The target was a type 1 fimbrial protein from Morganellaceae. The site addressed by the nanobody comprised strands near the two ends of the target chain, together with a short adjoining loop.

Target sequence: MKDFTIKLIDCPVDTTVAVRFGGTRDASDRDILAIDQVSGGATNVGIALFEKDAVSQIKLYDDSQDVQITGTEINLDYVARYKATDAATPGPANGSAVYSIQYK

Starting nanobody sequence: QVQLQESGGGLVQAGGSLRLSCAASGTLYGILTMGWYRQAPGKEREFVATINSGGSTKYADSVKGRFTISRDNAKNTVYLQMNSLKPEDTAVYYCAVLKPDPRDHFLARYYWGQGTQVTVSS

Predicted starting complex, target first:
Amino acid sequence: MKDFTIKLIDCPVDTTVAVRFGGTRDASDRDILAIDQVSGGATNVGIALFEKDAVSQIKLYDDSQDVQITGTEINLDYVARYKATDAATPGPANGSAVYSIQYK
Amino acid sequence: QVQLQESGGGLVQAGGSLRLSCAASGTLYGILTMGWYRQAPGKEREFVATINSGGSTKYADSVKGRFTISRDNAKNTVYLQMNSLKPEDTAVYYCAVLKPDPRDHFLARYYWGQGTQVTVSS
Repeated sequence: MKDFTIKLIDCPVDTTVAVRFGGTRDASDRDILAIDQVSGGATNVGIALFEKDAVSQIKLYDDSQDVQITGTEINLDYVARYKATDAATPGPANGSAVYSIQYK
Repeated sequence: QVQLQESGGGLVQAGGSLRLSCAASGTLYGILTMGWYRQAPGKEREFVATINSGGSTKYADSVKGRFTISRDNAKNTVYLQMNSLKPEDTAVYYCAVLKPDPRDHFLARYYWGQGTQVTVSS
């Protein structure tokens, strides 16, 4: 489990935004990120993304919960977890995501 | 650093049209969204329209159906076609770009243009 924050600077106030995460989908669970396929890498595992509560999943290409920008700087807080898709095997389990901001 | 140059503002009669342009220059990799905001005298800056890198658009309710945002990714230029203009559309229009920091993708900054005046006479 890994907490992470996206910080926005010089924001337009009174704007509502959400984050959308994208990347390569896991072959078995299209809502989570695939890990990089490397020699000796972990198998049957992907990366699931969550709201700060670490319970409310953010599916790939779906919007996160809305956040109202109330100041010129704002933190957008999220959690990443490994998720086994079957009997997982050990090894390197790196993955990559891109994000975009969705205006409401 | 990103520099934004708006153009295309001016005086137009109600019912008329204008097309605004905003060219981005400088360090242009990784732009997440481009958009337009406006500010009338004595009022707060308000959202008008945005377009993301994949071409998805959003509009304020007050301009929906009349304004169209578009983007030329090769030129890093965003456009606002404004049709059926009303006196209440009179404002300074600002271009905005959201771009992540090249050293820390968890940090993103809005960059703002100087603005272009749009005046709609009745």

All structures and binding effects described here were computed rather than measured, and may be mistaken. Residues are numbered sequentially along each chain, not by an antibody scheme.

In the starting model, the binder's CDR3 loop ran alongside a target strand, with Phe106, Ala108 and Tyr110 forming backbone hydrogen bonds to target Lys7 and Ile9. CDR1 and CDR2 lay against target Tyr103, and framework residues met target Pro12. Each step modified the baseline, meaning the best design up to that point.

## Step 1: Leu98

Replacement of leucine 98 to arginine in CDR3 made predicted binding much weaker. The leucine had rested against target Leu8 and Ile101, whereas the variant could not be placed reliably. A long, charged side chain probably could not be accommodated on this hydrophobic patch. Leucine was kept.

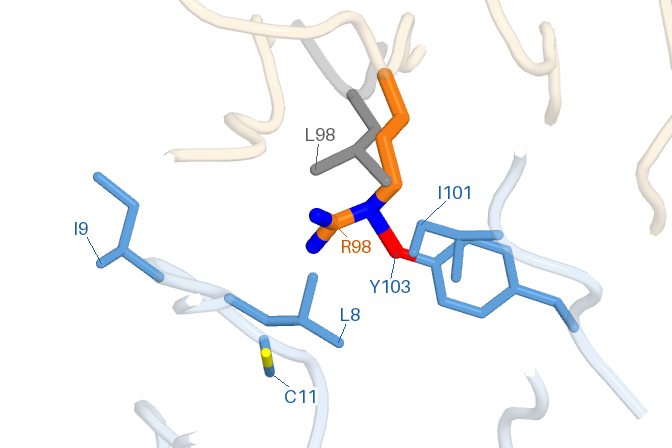
Leucine 98 (gray) to arginine (orange), with target Leu8, Ile101 and Tyr103 among the residues in blue. In every panel, a dashed line is a polar contact in that particular model; only those that persist from model to model count as bonds in the text.

## Step 2: Arg109

With arginine 109 to isoleucine, also in CDR3, the design was predicted to bind far worse and was discarded. Arginine had lain against target Ile9 and Asp10 and formed a salt bridge with the latter. Isoleucine cannot pair with a carboxylate, which may explain why no dependable complex emerged.

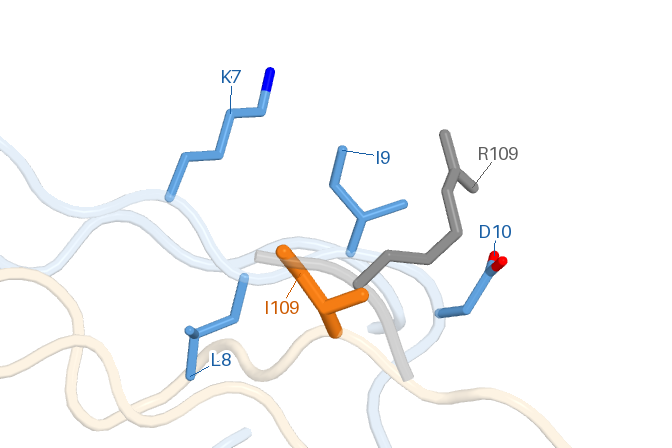
Arginine 109 to isoleucine, overlaid on the earlier design's pose beside target Ile9 and Asp10.

## Step 3: Leu107

Changing leucine 107 to valine gave stronger predicted binding and a new baseline. This CDR3 side chain kept its contact with target Ile9 but gave up Lys7, and binder Phe106 lost contact with target Thr5. Those losses do not explain a gain, but valine's preference for extended backbones may have favored the strand pairing.

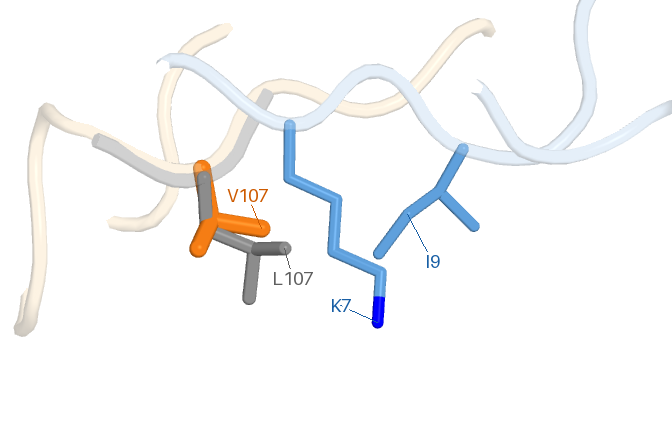
Leucine 107 to valine beside target Lys7 and Ile9.

## Step 4: Asn52

Asparagine 52 to lysine in CDR2 weakened predicted binding and was not retained. Asparagine had no consistent partner on the target. Lysine reached target Gln102 and hydrogen-bonded to it, but also brought a positive charge near target Arg20. That repulsion may have outweighed the added contacts.

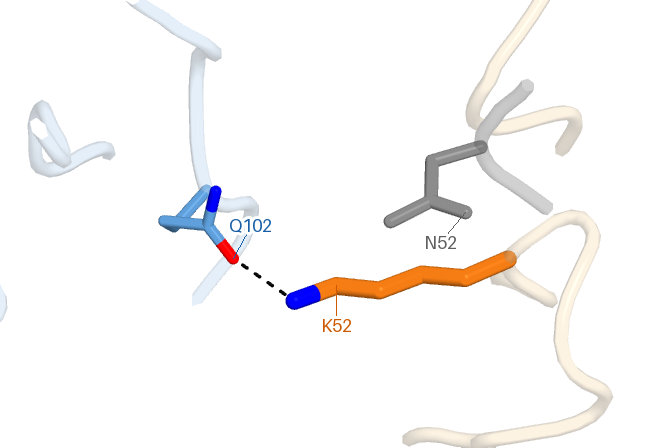
Asparagine 52 to lysine beside target Gln102.

## Step 5: His105

Histidine 105 to proline in CDR3 left predicted binding about the same, so histidine stayed. Both residues hydrogen-bonded to target Tyr99 through the backbone, suggesting that the side chain contributed little.

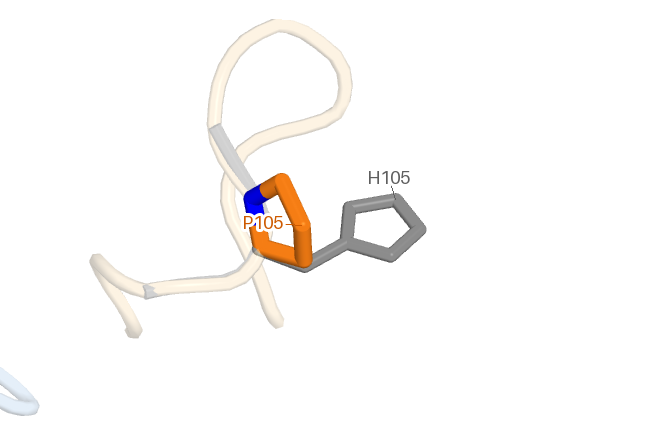
Histidine 105 to proline, with no target residue near enough to show.

## Step 6: Phe106

The variant carrying phenylalanine 106 to leucine was predicted to bind better and became the baseline, with Val107 retained. Leucine preserved both the packing against target Phe4 and the backbone bond to Lys7, while binder Leu98 regained a contact with target Leu8. The smaller hydrophobic side chain may have let CDR3 settle more closely.

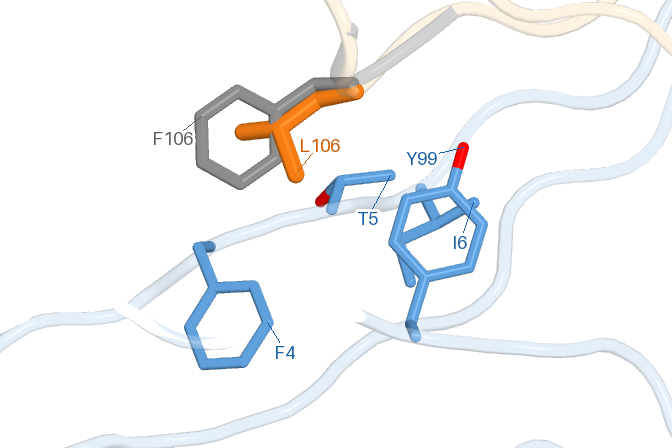
Phenylalanine 106 to leucine near target Phe4, Thr5, Ile6 and Tyr99.

## Step 7: His105

Histidine 105 to proline, now tested next to Leu106, made no appreciable difference to predicted binding. The backbone bond to target Tyr99 again persisted, and the baseline was unchanged.

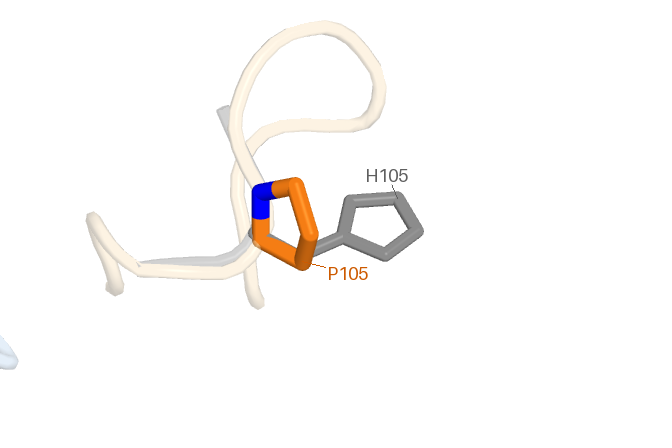
Histidine 105 to proline, with no target residue within drawing range.

## Step 8: Leu98

Predicted binding was far weaker after leucine 98 to methionine, and the replacement was dropped. The well-defined packing against target Leu8 and Ile101 gave way to an uncertain placement of the binder. Together with the arginine result, this suggested that the patch required leucine's compact, branched shape as well as its hydrophobicity.

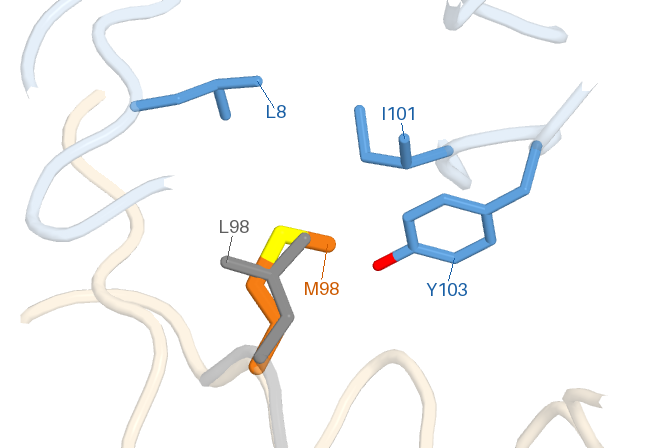
Leucine 98 to methionine near target Leu8, Ile101 and Tyr103.

## Step 9: Tyr110

Tyrosine 110 to phenylalanine in CDR3 was predicted to bind about equally well and was not adopted. Removing the hydroxyl eliminated a hydrogen bond to target Tyr103. The ring still lay against target Asp10, Cys11, Pro12 and Tyr103, and the backbone still paired with Ile9, so the hydroxyl appeared dispensable.

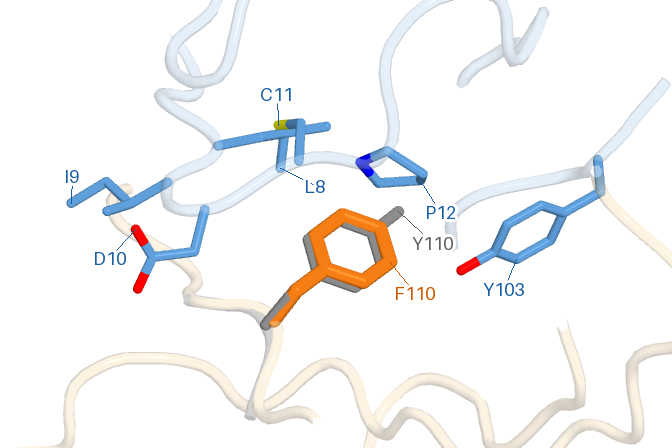
Tyrosine 110 to phenylalanine among target Ile9, Asp10, Cys11, Pro12 and Tyr103.

## Step 10: Leu106

Changing leucine 106 to aspartate greatly weakened predicted binding, and leucine was retained. No reliable bound arrangement was found. Both phenylalanine and leucine had offered target Phe4 a nonpolar surface, whereas a carboxylate there would probably have to shed water without gaining a partner.

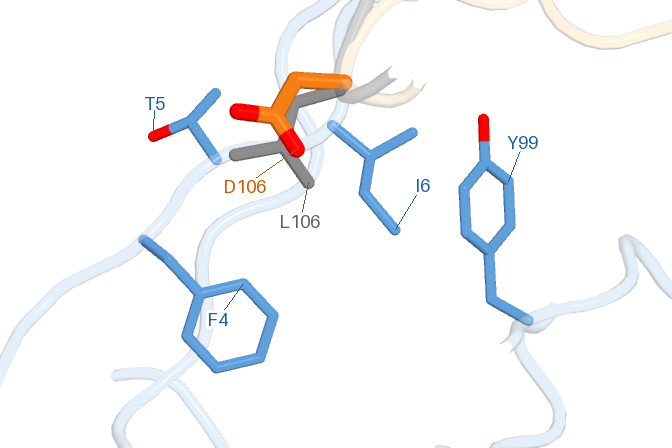
Leucine 106 to aspartate near target Phe4, Ile6 and Tyr99.

## Step 11: Thr33

With threonine 33 to tryptophan in CDR1, the nanobody was predicted to bind worse, and the baseline stood. In that baseline, threonine both touched target Tyr103 and hydrogen-bonded to it; tryptophan kept only the packing. A new bond between binder Tyr37 and target Thr15 apparently did not offset the lost bond or the added bulk.

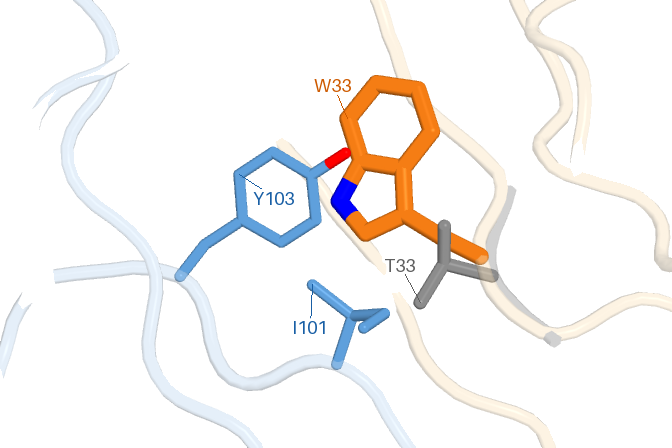
Threonine 33 to tryptophan beside target Ile101 and Tyr103.

## Step 12: Lys58

Lysine 58 to histidine in CDR2 had little effect on predicted binding and was not carried forward. Lysine only grazed target Tyr103, and histidine made similarly marginal contact with Gln102 and Tyr103, consistent with a position at the rim of the interface.

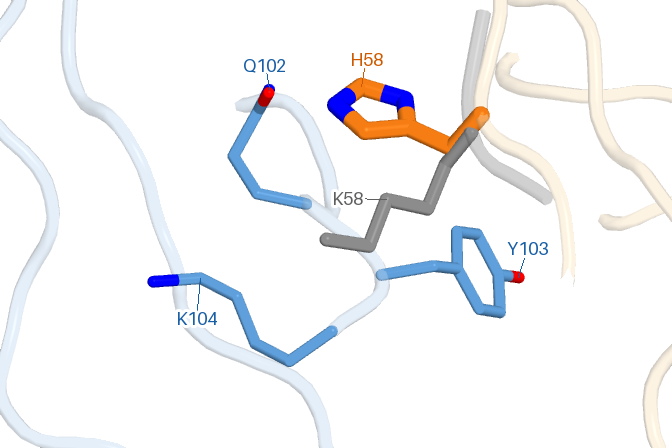
Lysine 58 to histidine near target Gln102, Tyr103 and Lys104.

## Step 13: Ala108

Alanine 108 to leucine in CDR3 produced much weaker predicted binding and was rejected. The backbone bonds to target Lys7 and Ile9 survived, and leucine added contacts with Ile6, Leu8, Tyr99 and Ile101. However, binder Leu32 lost contact with target Tyr99, and binder Thr33 separated from target Tyr103. The larger side chain probably acted as a wedge that lifted CDR1 away.

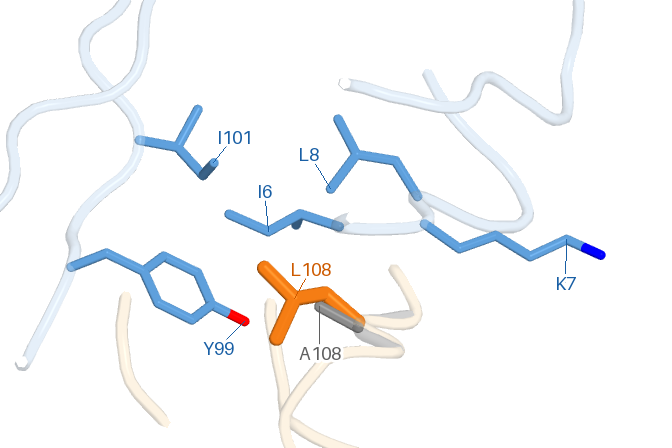
Alanine 108 to leucine among target Ile6, Leu8, Tyr99 and Ile101.

## Step 14: Arg109

The design with arginine 109 to glycine was predicted to bind far worse, so arginine remained. The salt bridge to target Asp10 disappeared, and contact with Ile9 became faint. Glycine may also have loosened the strand, but the earlier isoleucine result pointed to the missing charge pair as a shared cause.

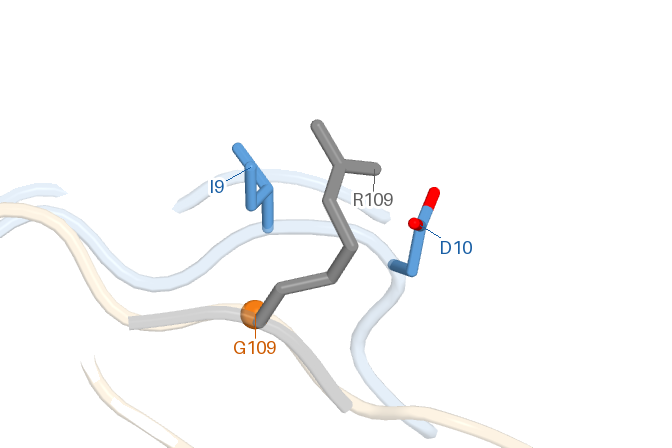
Arginine 109 to glycine beside target Ile9 and Asp10.

## Step 15: Thr33

Threonine 33 to aspartate made predicted binding much stronger, and it joined Leu106 and Val107 in the baseline. Like threonine, aspartate lay against target Tyr103 and hydrogen-bonded to it. Elsewhere, binder Lys58 gained a bond to target Gln102, and binder Leu98 lost contact with target Leu8. A carboxylate may accept a stronger hydrogen bond from the tyrosine hydroxyl, although the contacts alone did not account for the size of the gain.

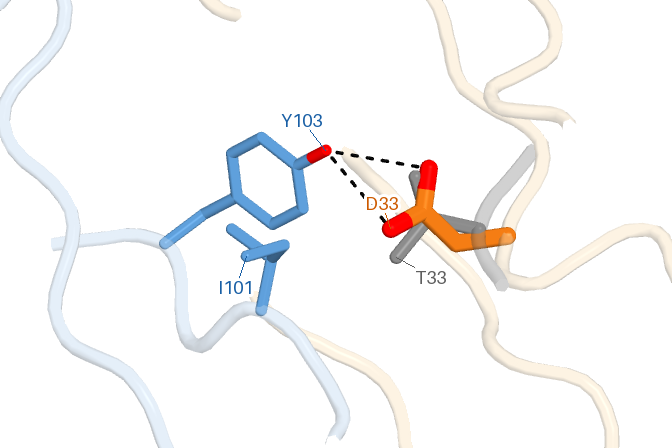
Threonine 33 to aspartate beside target Ile101 and Tyr103.

## Step 16: Lys58

Predicted binding was essentially unchanged by lysine 58 to glutamine, and lysine was kept. Glutamine merely brushed target Gln102 and Tyr103, without lysine's hydrogen bond to Gln102. That bond was therefore unlikely to be the main source of the preceding gain.

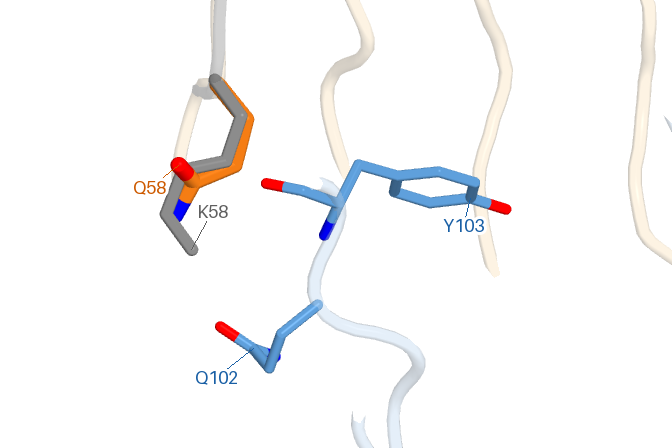
Lysine 58 to glutamine near target Gln102 and Tyr103.

## Step 17: Asp33

Aspartate 33 to arginine gave far weaker predicted binding and was discarded. Aspartate had bonded to target Tyr103, whereas the arginine variant had no well-defined position on the target. Considered alongside tryptophan, this suggested a need for a short hydrogen-bond acceptor, although the effects of size and charge could not be separated.

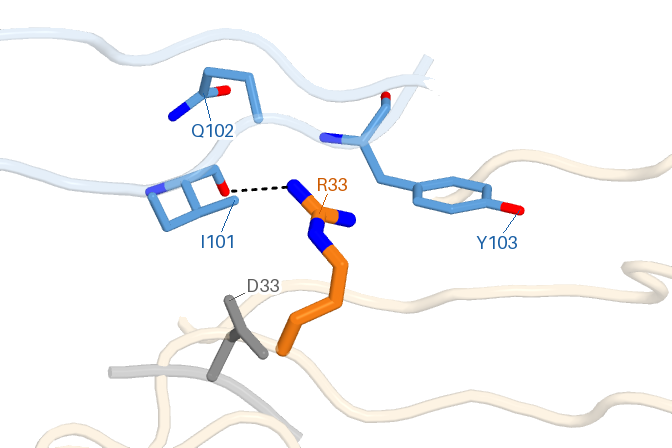
Aspartate 33 to arginine near target Ile101, Gln102 and Tyr103.

## Step 18: Thr50

After threonine 50 to serine in CDR2, the design was predicted to bind about as well as the baseline, which was retained. Either residue rested against target Tyr103, so threonine's methyl group seemed to add little.

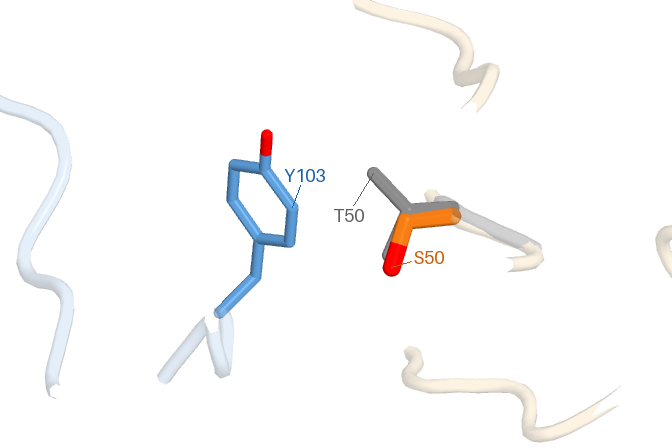
Threonine 50 to serine beside target Tyr103.

## The resulting design

The best design was the baseline established in step 15, combining leucine 107 to valine, phenylalanine 106 to leucine and threonine 33 to aspartate. It was predicted to bind far better than the starting nanobody, and its interface was modelled with confidence.

Final sequence: QVQLQESGGGLVQAGGSLRLSCAASGTLYGILDMGWYRQAPGKEREFVATINSGGSTKYADSVKGRFTISRDNAKNTVYLQMNSLKPEDTAVYYCAVLKPDPRDHLVARYYWGQGTQVTVSS

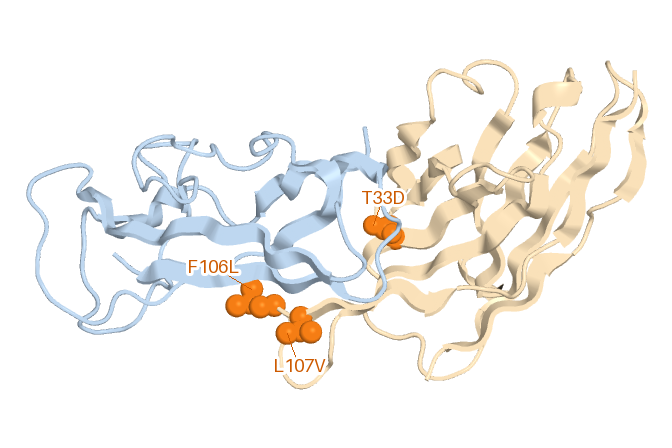
The final complex, with the target in pale blue, the binder in pale orange, and binder Asp33, Leu106 and Val107 as orange spheres.

The predictions favored a CDR3 that paired its backbone with target Lys7 and Ile9 and carried closely fitted side chains. These were leucine at 98 by target Ile101, leucine at 106 against Phe4, valine at 107 over Ile9, and a small alanine at 108. They also favored arginine at 109 opposite target Asp10, and accepted either tyrosine or phenylalanine at 110 against target Pro12 and Tyr103. In CDR1, a short hydrogen-bond acceptor at 33 suited target Tyr103, with aspartate the best of those tried. Binder positions 50, 58 and 105 tolerated the tested replacements without benefit.

The predictions disfavored charge at the hydrophobic positions 98 and 106, even methionine at 98, and loss of arginine at 109. They also argued against a lysine at 52, near target Arg20, and against bulky side chains at 33 or 108, even where the replacement added contacts.